Designing a minibinder against a DUF2240 family protein

A lone phenylalanine, set where a helix gives way to a charged loop, marks the binding site on this DUF2240 family protein from Methanomicrobiales.

Target sequence: MSLKTIVAAAFKHLRKNRLQKVEFIYYIAIDRKWMNKEEATLLLERARDAGLINLQEGVYIPGFDLAEVEIPLGFKPSTAVLKKEDPIERLVSEIAGKAGTDQRAIYAEMNMITHDHFDDRLLPEAAVMILARRYQVDAGTYRDELMKSLVQQGDKKPD

Starting 84-residue binder: SLLERIGEALSPALPMMSPRDLSMAVIDLDLALGSGDRRRLERAYRAMDRKLQRAIRRNPGKFRRNRPRAREKRDAINISFGLN

All structures and outcomes here are computed predictions about the interface, untested by experiment. Each mutant is made from the best design so far, and its changes carry forward only where stated.

What happens on changing binder aspartate 28 to glycine, given that this helix 2 residue forms a salt bridge with target Arg143?

Result: The change is expected to hurt greatly. Gly28 makes no lasting contact, the binder shifts, and its Val26, Ile27 and Leu31 each lose some packing. Both the missing charge and glycine's tendency to loosen helices may contribute.

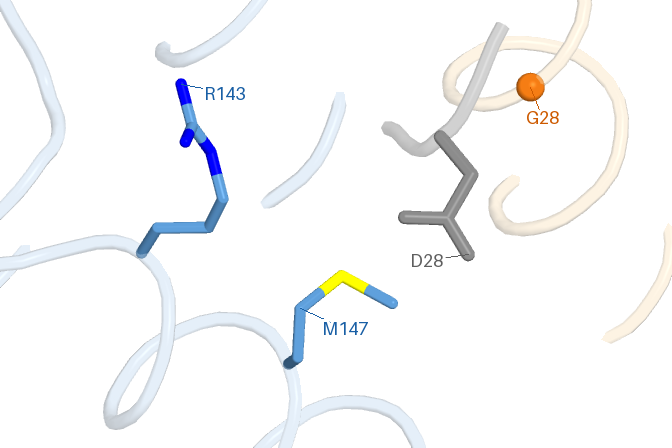
Aspartate 28 to glycine near target Arg143 and Met147, with the old side chain gray, the new orange and target residues blue. Throughout, dashed lines are the polar contacts of just the one model drawn; the discussion ignores those that don't recur across predictions.

Binder Asp30 lies against target Met129 and forms a salt bridge and a backbone hydrogen bond with Arg133, while binder Gly82 has no stable contact. What follows from aspartate 30 to isoleucine with glycine 82 to aspartate?

Result: This pair is expected to help greatly, and both changes carry forward. Ile30 nestles against target Met129, Ile130 and Arg133, while Asp82 only grazes Arg133. Binder Leu33 and Lys73 gain contacts, though Leu3 loses one. The largely nonpolar patch probably suits isoleucine, but this mutant alone cannot divide the credit.

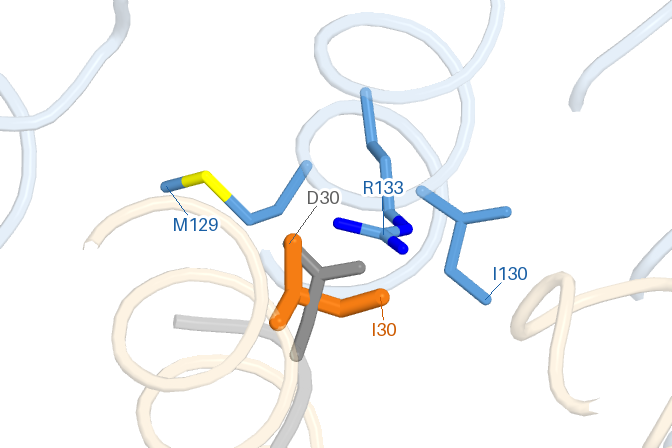
Aspartate 30 to isoleucine, with target Met129, Ile130 and Arg133.

With binder Ile30 touching those three target residues, what does isoleucine 30 to leucine do?

Result: Little difference is expected. Leu30 keeps target Met129 and Ile130 but loses Arg133, suggesting that covering the nonpolar pair matters more than exact shape.

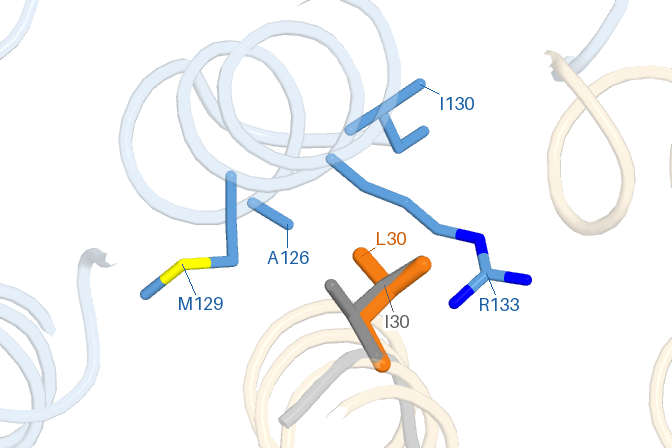
Isoleucine 30 to leucine, with target Ala126, Met129, Ile130 and Arg133.

In binder helix 4, Ala76 and Ser80 both hydrogen-bond with target His117 and rest against His117 and Phe118, respectively. What of alanine 76 to leucine plus serine 80 to leucine?

Result: The pair is expected to be neutral. Both leucines meet target Phe118, and Leu80 reaches Ile130. The added packing may offset the loss of the His117 hydrogen bonds and of binder Lys73's polar links.

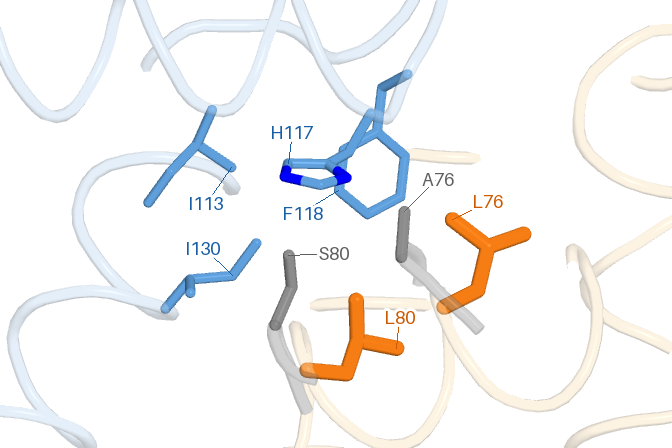
Alanine 76 to leucine and serine 80 to leucine, with target His117, Phe118 and Ile130.

Binder Pro19 touches target Arg121 and Leu123, and binder Arg20 touches target Leu150 and Gly154. How does proline 19 to leucine fare with arginine 20 to glutamine?

Result: Neither help nor harm is expected. Leu19 keeps proline's partners, and Gln20 trades target Leu150 for Leu123. This end of helix 2 seems tolerant.

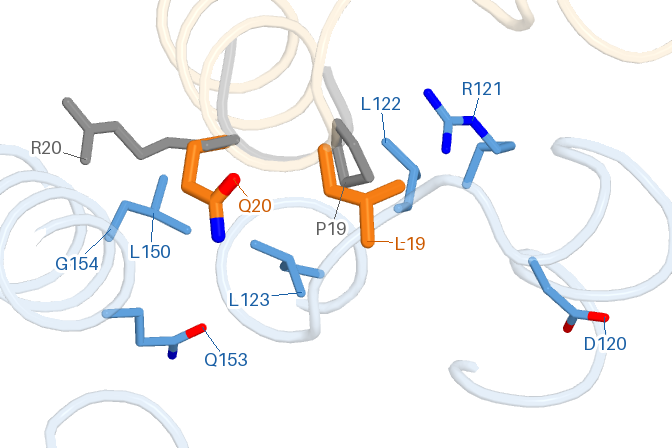
Proline 19 to leucine and arginine 20 to glutamine, with target Arg121, Leu123, Leu150 and Gly154.

Binder Leu14, in helix 1, lies against target Phe118, Asp119 and Arg121, with a backbone hydrogen bond to Arg121. What if leucine 14 to valine accompanies serine 80 to leucine, replacing the serine beside target His117 and Phe118?

Result: Together they are expected to hurt. Val14 retains only Phe118 and the backbone bond, Leu80 finds no lasting partner, and binder Lys73 again loses its polar links. Here Leu80 offers no packing in return, which may explain the cost.

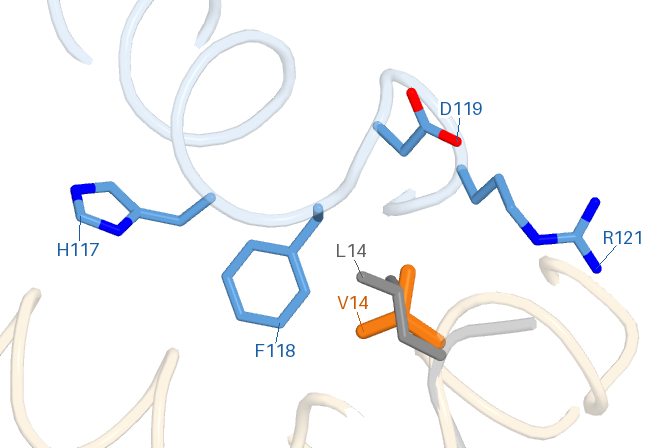
Leucine 14 to valine, with target Phe118, Asp119 and Arg121.

Binder Ser23 hydrogen-bonds to the backbone of target Leu123 and touches Leu150, a turn from where binder Pro19 meets target Arg121 and Leu123. What comes of proline 19 to glutamine with serine 23 to phenylalanine?

Result: This mutant is expected to hurt badly. Gln19 bonds to the backbone of target Arg121, and Phe23 reaches Glu125, Ala126, Leu146, Met147 and Leu150. However, the binder moves, losing the hydrogen bonds made by its Ser23 and Met17. The ring may be too bulky, though neither change is tested alone.

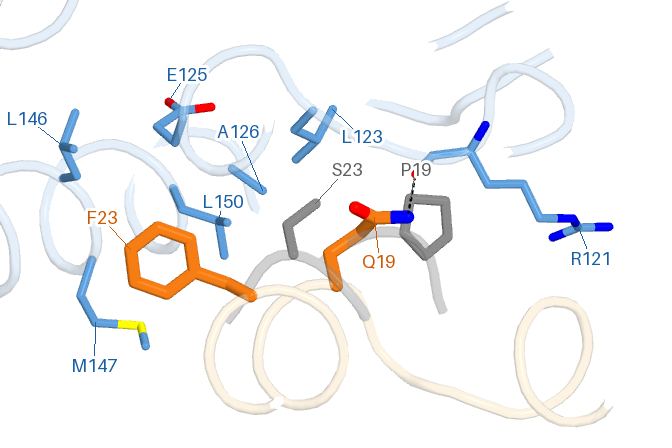
Proline 19 to glutamine and serine 23 to phenylalanine, with target Arg121, Leu123, Met147 and Leu150.

Binder Pro12, in helix 1, has no regular contact with the target. Does proline 12 to glutamate matter?

Result: It is expected to help, and it carries forward. Glu12 has no regular partner either, so contacts do not explain the gain. Removing a proline may steady the helix.

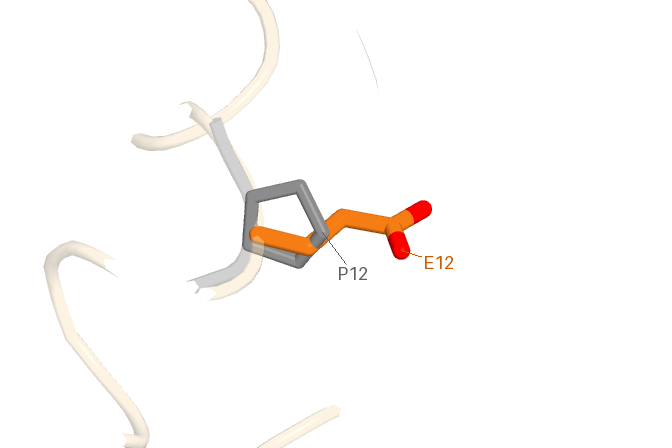
Proline 12 to glutamate, with no target residue near enough to draw.

Binder Leu31 touches target Met129 and Arg143, while Leu83, in a binder loop, has no settled partner. What about leucine 31 to isoleucine with leucine 83 to phenylalanine?

Result: No real effect is expected. Ile31 keeps both contacts, probably because it is similarly nonpolar, and Phe83 stays unengaged.

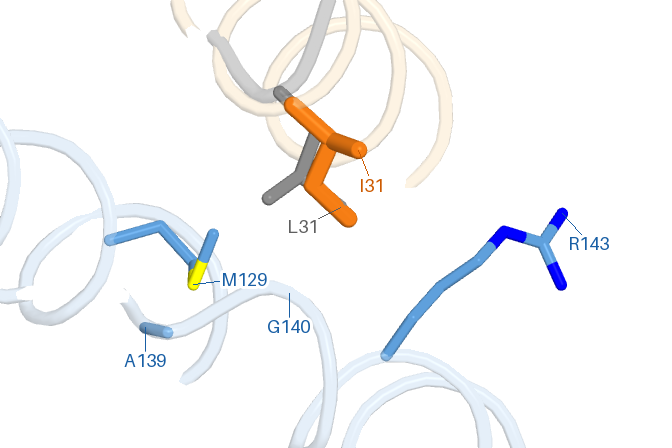
Leucine 31 to isoleucine, with target Met129 and Arg143.

What does alanine 76 to glutamine do where the binder rests on target His117 and shares a backbone hydrogen bond with it?

Result: The prediction hardly moves. Gln76 preserves both interactions, which apparently do not require a small side chain.

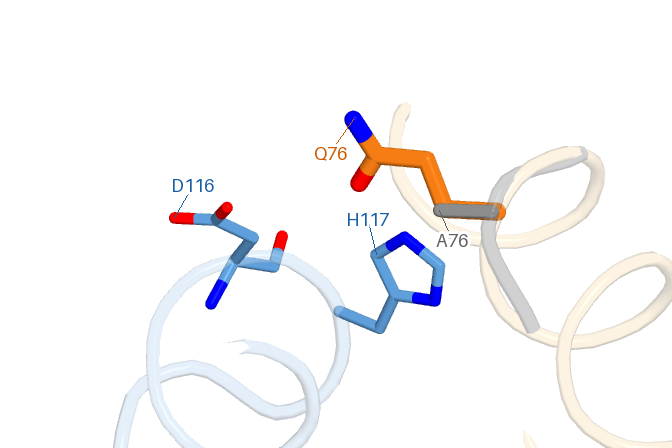
Alanine 76 to glutamine, with target Asp116 and His117.

How does leucine 14 to asparagine fare where the binder meets target Phe118, Asp119 and Arg121?

Result: An even trade is expected. Asn14 keeps the Phe118 contact and the backbone bond with Arg121. A new hydrogen bond to Phe118's backbone may compensate for reduced packing.

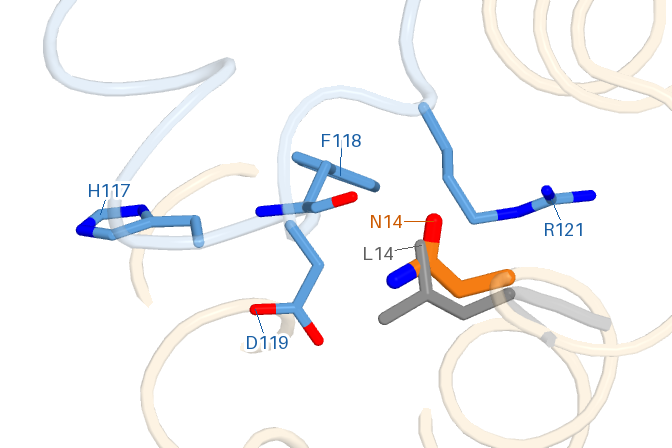
Leucine 14 to asparagine, with target Phe118, Asp119 and Arg121.

Binder Arg69, in helix 4, forms a salt bridge with target Asp119. What follows from arginine 69 to tyrosine?

Result: This is expected neither to help nor to hurt. Tyr69 lies against Asp119 and hydrogen-bonds to it, plausibly standing in for the charge pair.

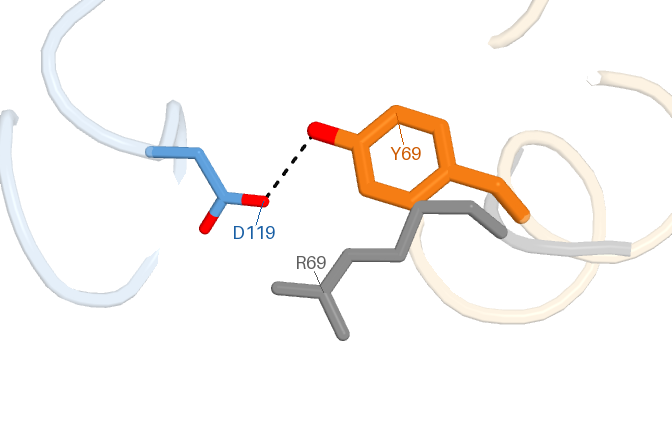
Arginine 69 to tyrosine, with target Asp119.

Binder Lys73 also pairs with target Asp119, touches His117 and bonds to the backbone of Asp116. What is the effect of lysine 73 to asparagine?

Result: Predicted binding stays about level. Asn73 makes only a hydrogen bond to Asp119, and the contacts do not explain why the losses cost so little.

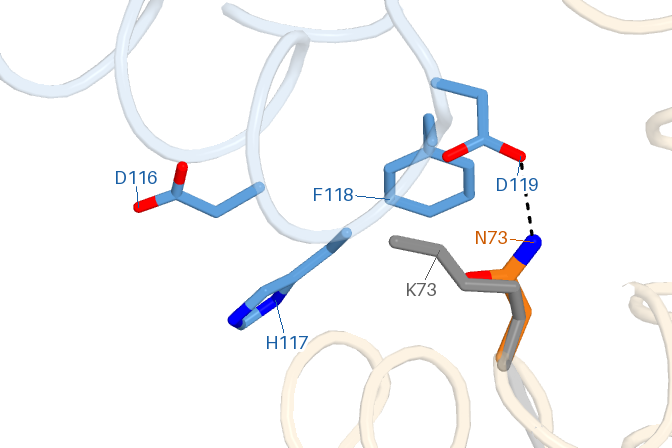
Lysine 73 to asparagine, with target Asp116, His117 and Asp119.

Binder Leu33, in helix 2, leans on target Arg133. What about leucine 33 to histidine?

Result: The change is expected to be neutral. His33 keeps the contact and adds a hydrogen bond to Arg133, perhaps worth little in competition with water.

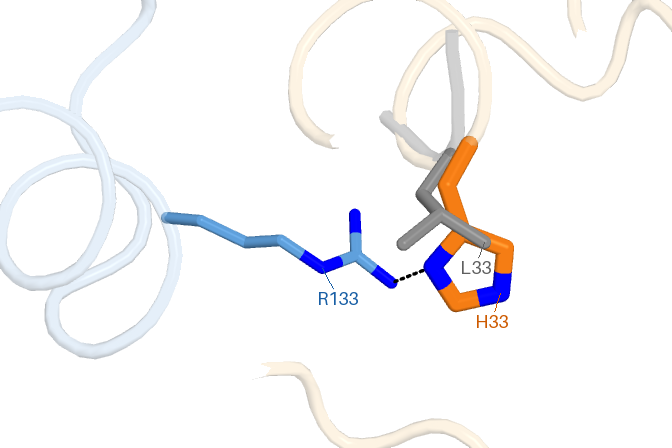
Leucine 33 to histidine, with target Arg133.

In the binder's loops, Met17 has a backbone hydrogen bond with target Arg121, and Leu83 is unengaged. How does methionine 17 to isoleucine fare with leucine 83 to proline?

Result: The combination is expected to hurt. Ile17 keeps the bond and Pro83 reaches target Arg133, but binder Arg69 loses its salt bridge. That loss may contribute, though neither change can be singled out.

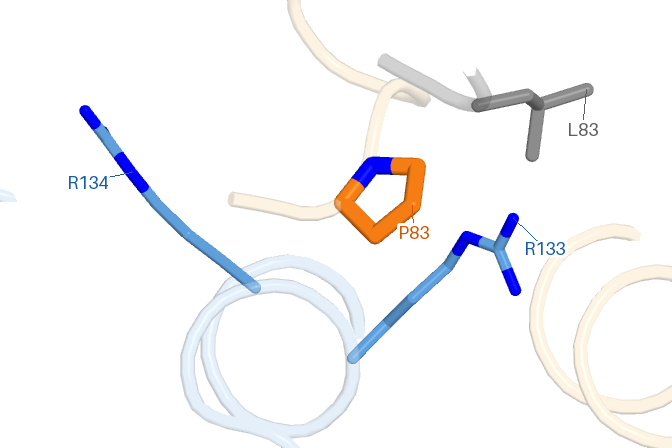
Leucine 83 to proline near target Arg133 and Arg134, with the old binder overlaid on the new pose.

Binder Asp82 just brushes target Arg133. What happens on reverting aspartate 82 to glycine?

Result: Essentially no effect is expected, and Gly82 has no lasting contact. This points to Ile30 as the source of their earlier joint gain.

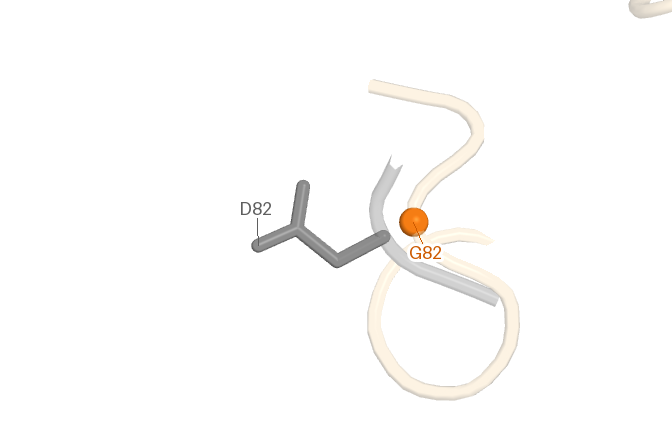
Aspartate 82 to glycine, with no target residue near enough to draw.

What does proline 19 to isoleucine do where the binder touches target Arg121 and Leu123?

Result: Little is expected to change. Ile19 keeps both and adds target Leu122, which binder Leu22 gives up, so the packing seems merely redistributed.

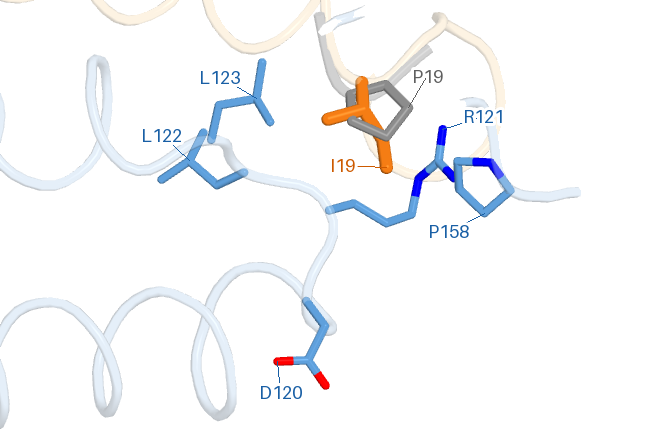
Proline 19 to isoleucine, with target Arg121, Leu122 and Leu123.

What does leucine 14 to valine do by itself at the binder's contact with target Phe118, Asp119 and Arg121?

Result: It is expected to be neutral. Val14 holds Phe118 and Arg121, including the backbone bond, and binder Phe81 gains target Ile130. The earlier setback with valine therefore probably involves Leu80 or the pairing, although that mutant also lacks Glu12.

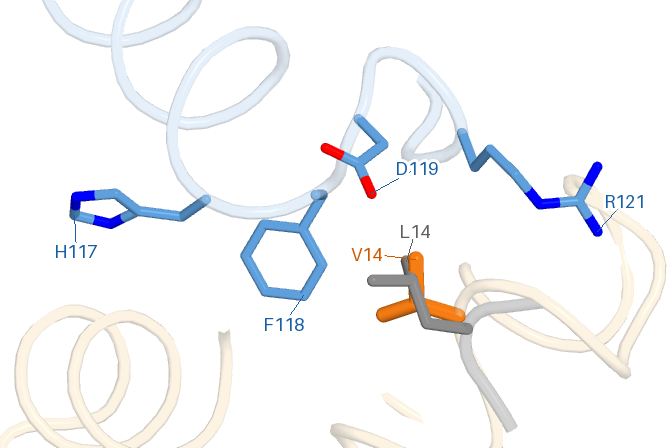
Leucine 14 to valine, with target His117, Phe118, Asp119 and Arg121.

The best design overall carries proline 12 to glutamate, aspartate 30 to isoleucine and glycine 82 to aspartate. Together they are expected to help greatly, and the interface is modelled with confidence.

Final sequence: SLLERIGEALSEALPMMSPRDLSMAVIDLILALGSGDRRRLERAYRAMDRKLQRAIRRNPGKFRRNRPRAREKRDAINISFDLN

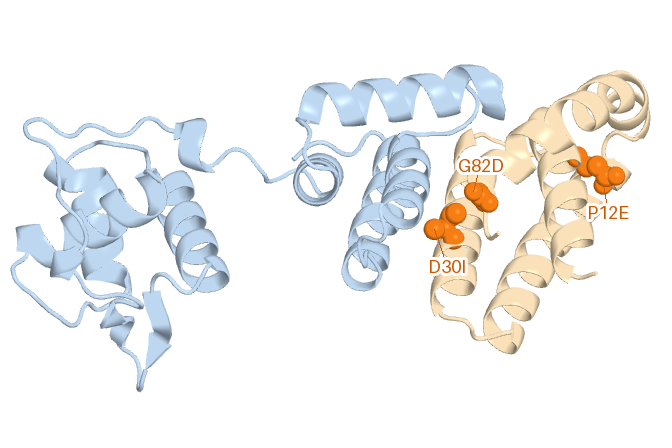
The final complex, with the target pale blue, the binder pale orange and changed side chains as orange spheres.

The predictions favor a binder whose helix 2 lays nonpolar side chains at positions 24, 26, 27, 30 and 31 across target Ala126, Met129, Ile130 and Met147. Position 30 prefers isoleucine or leucine to aspartate, even beside target Arg133. They also favor keeping binder Asp28 opposite target Arg143, and the small binder Ser23 against the backbone of target Leu123.

Along target His117 to Arg121, binder positions 14, 19, 69, 73 and 76 accept varied side chains that maintain some contact, while serine is the safer choice at 80. The predictions argue against proline at 12 and glycine at 28 and, less certainly, against a bulky ring at 23 or the pairing of isoleucine at 17 with proline at 83.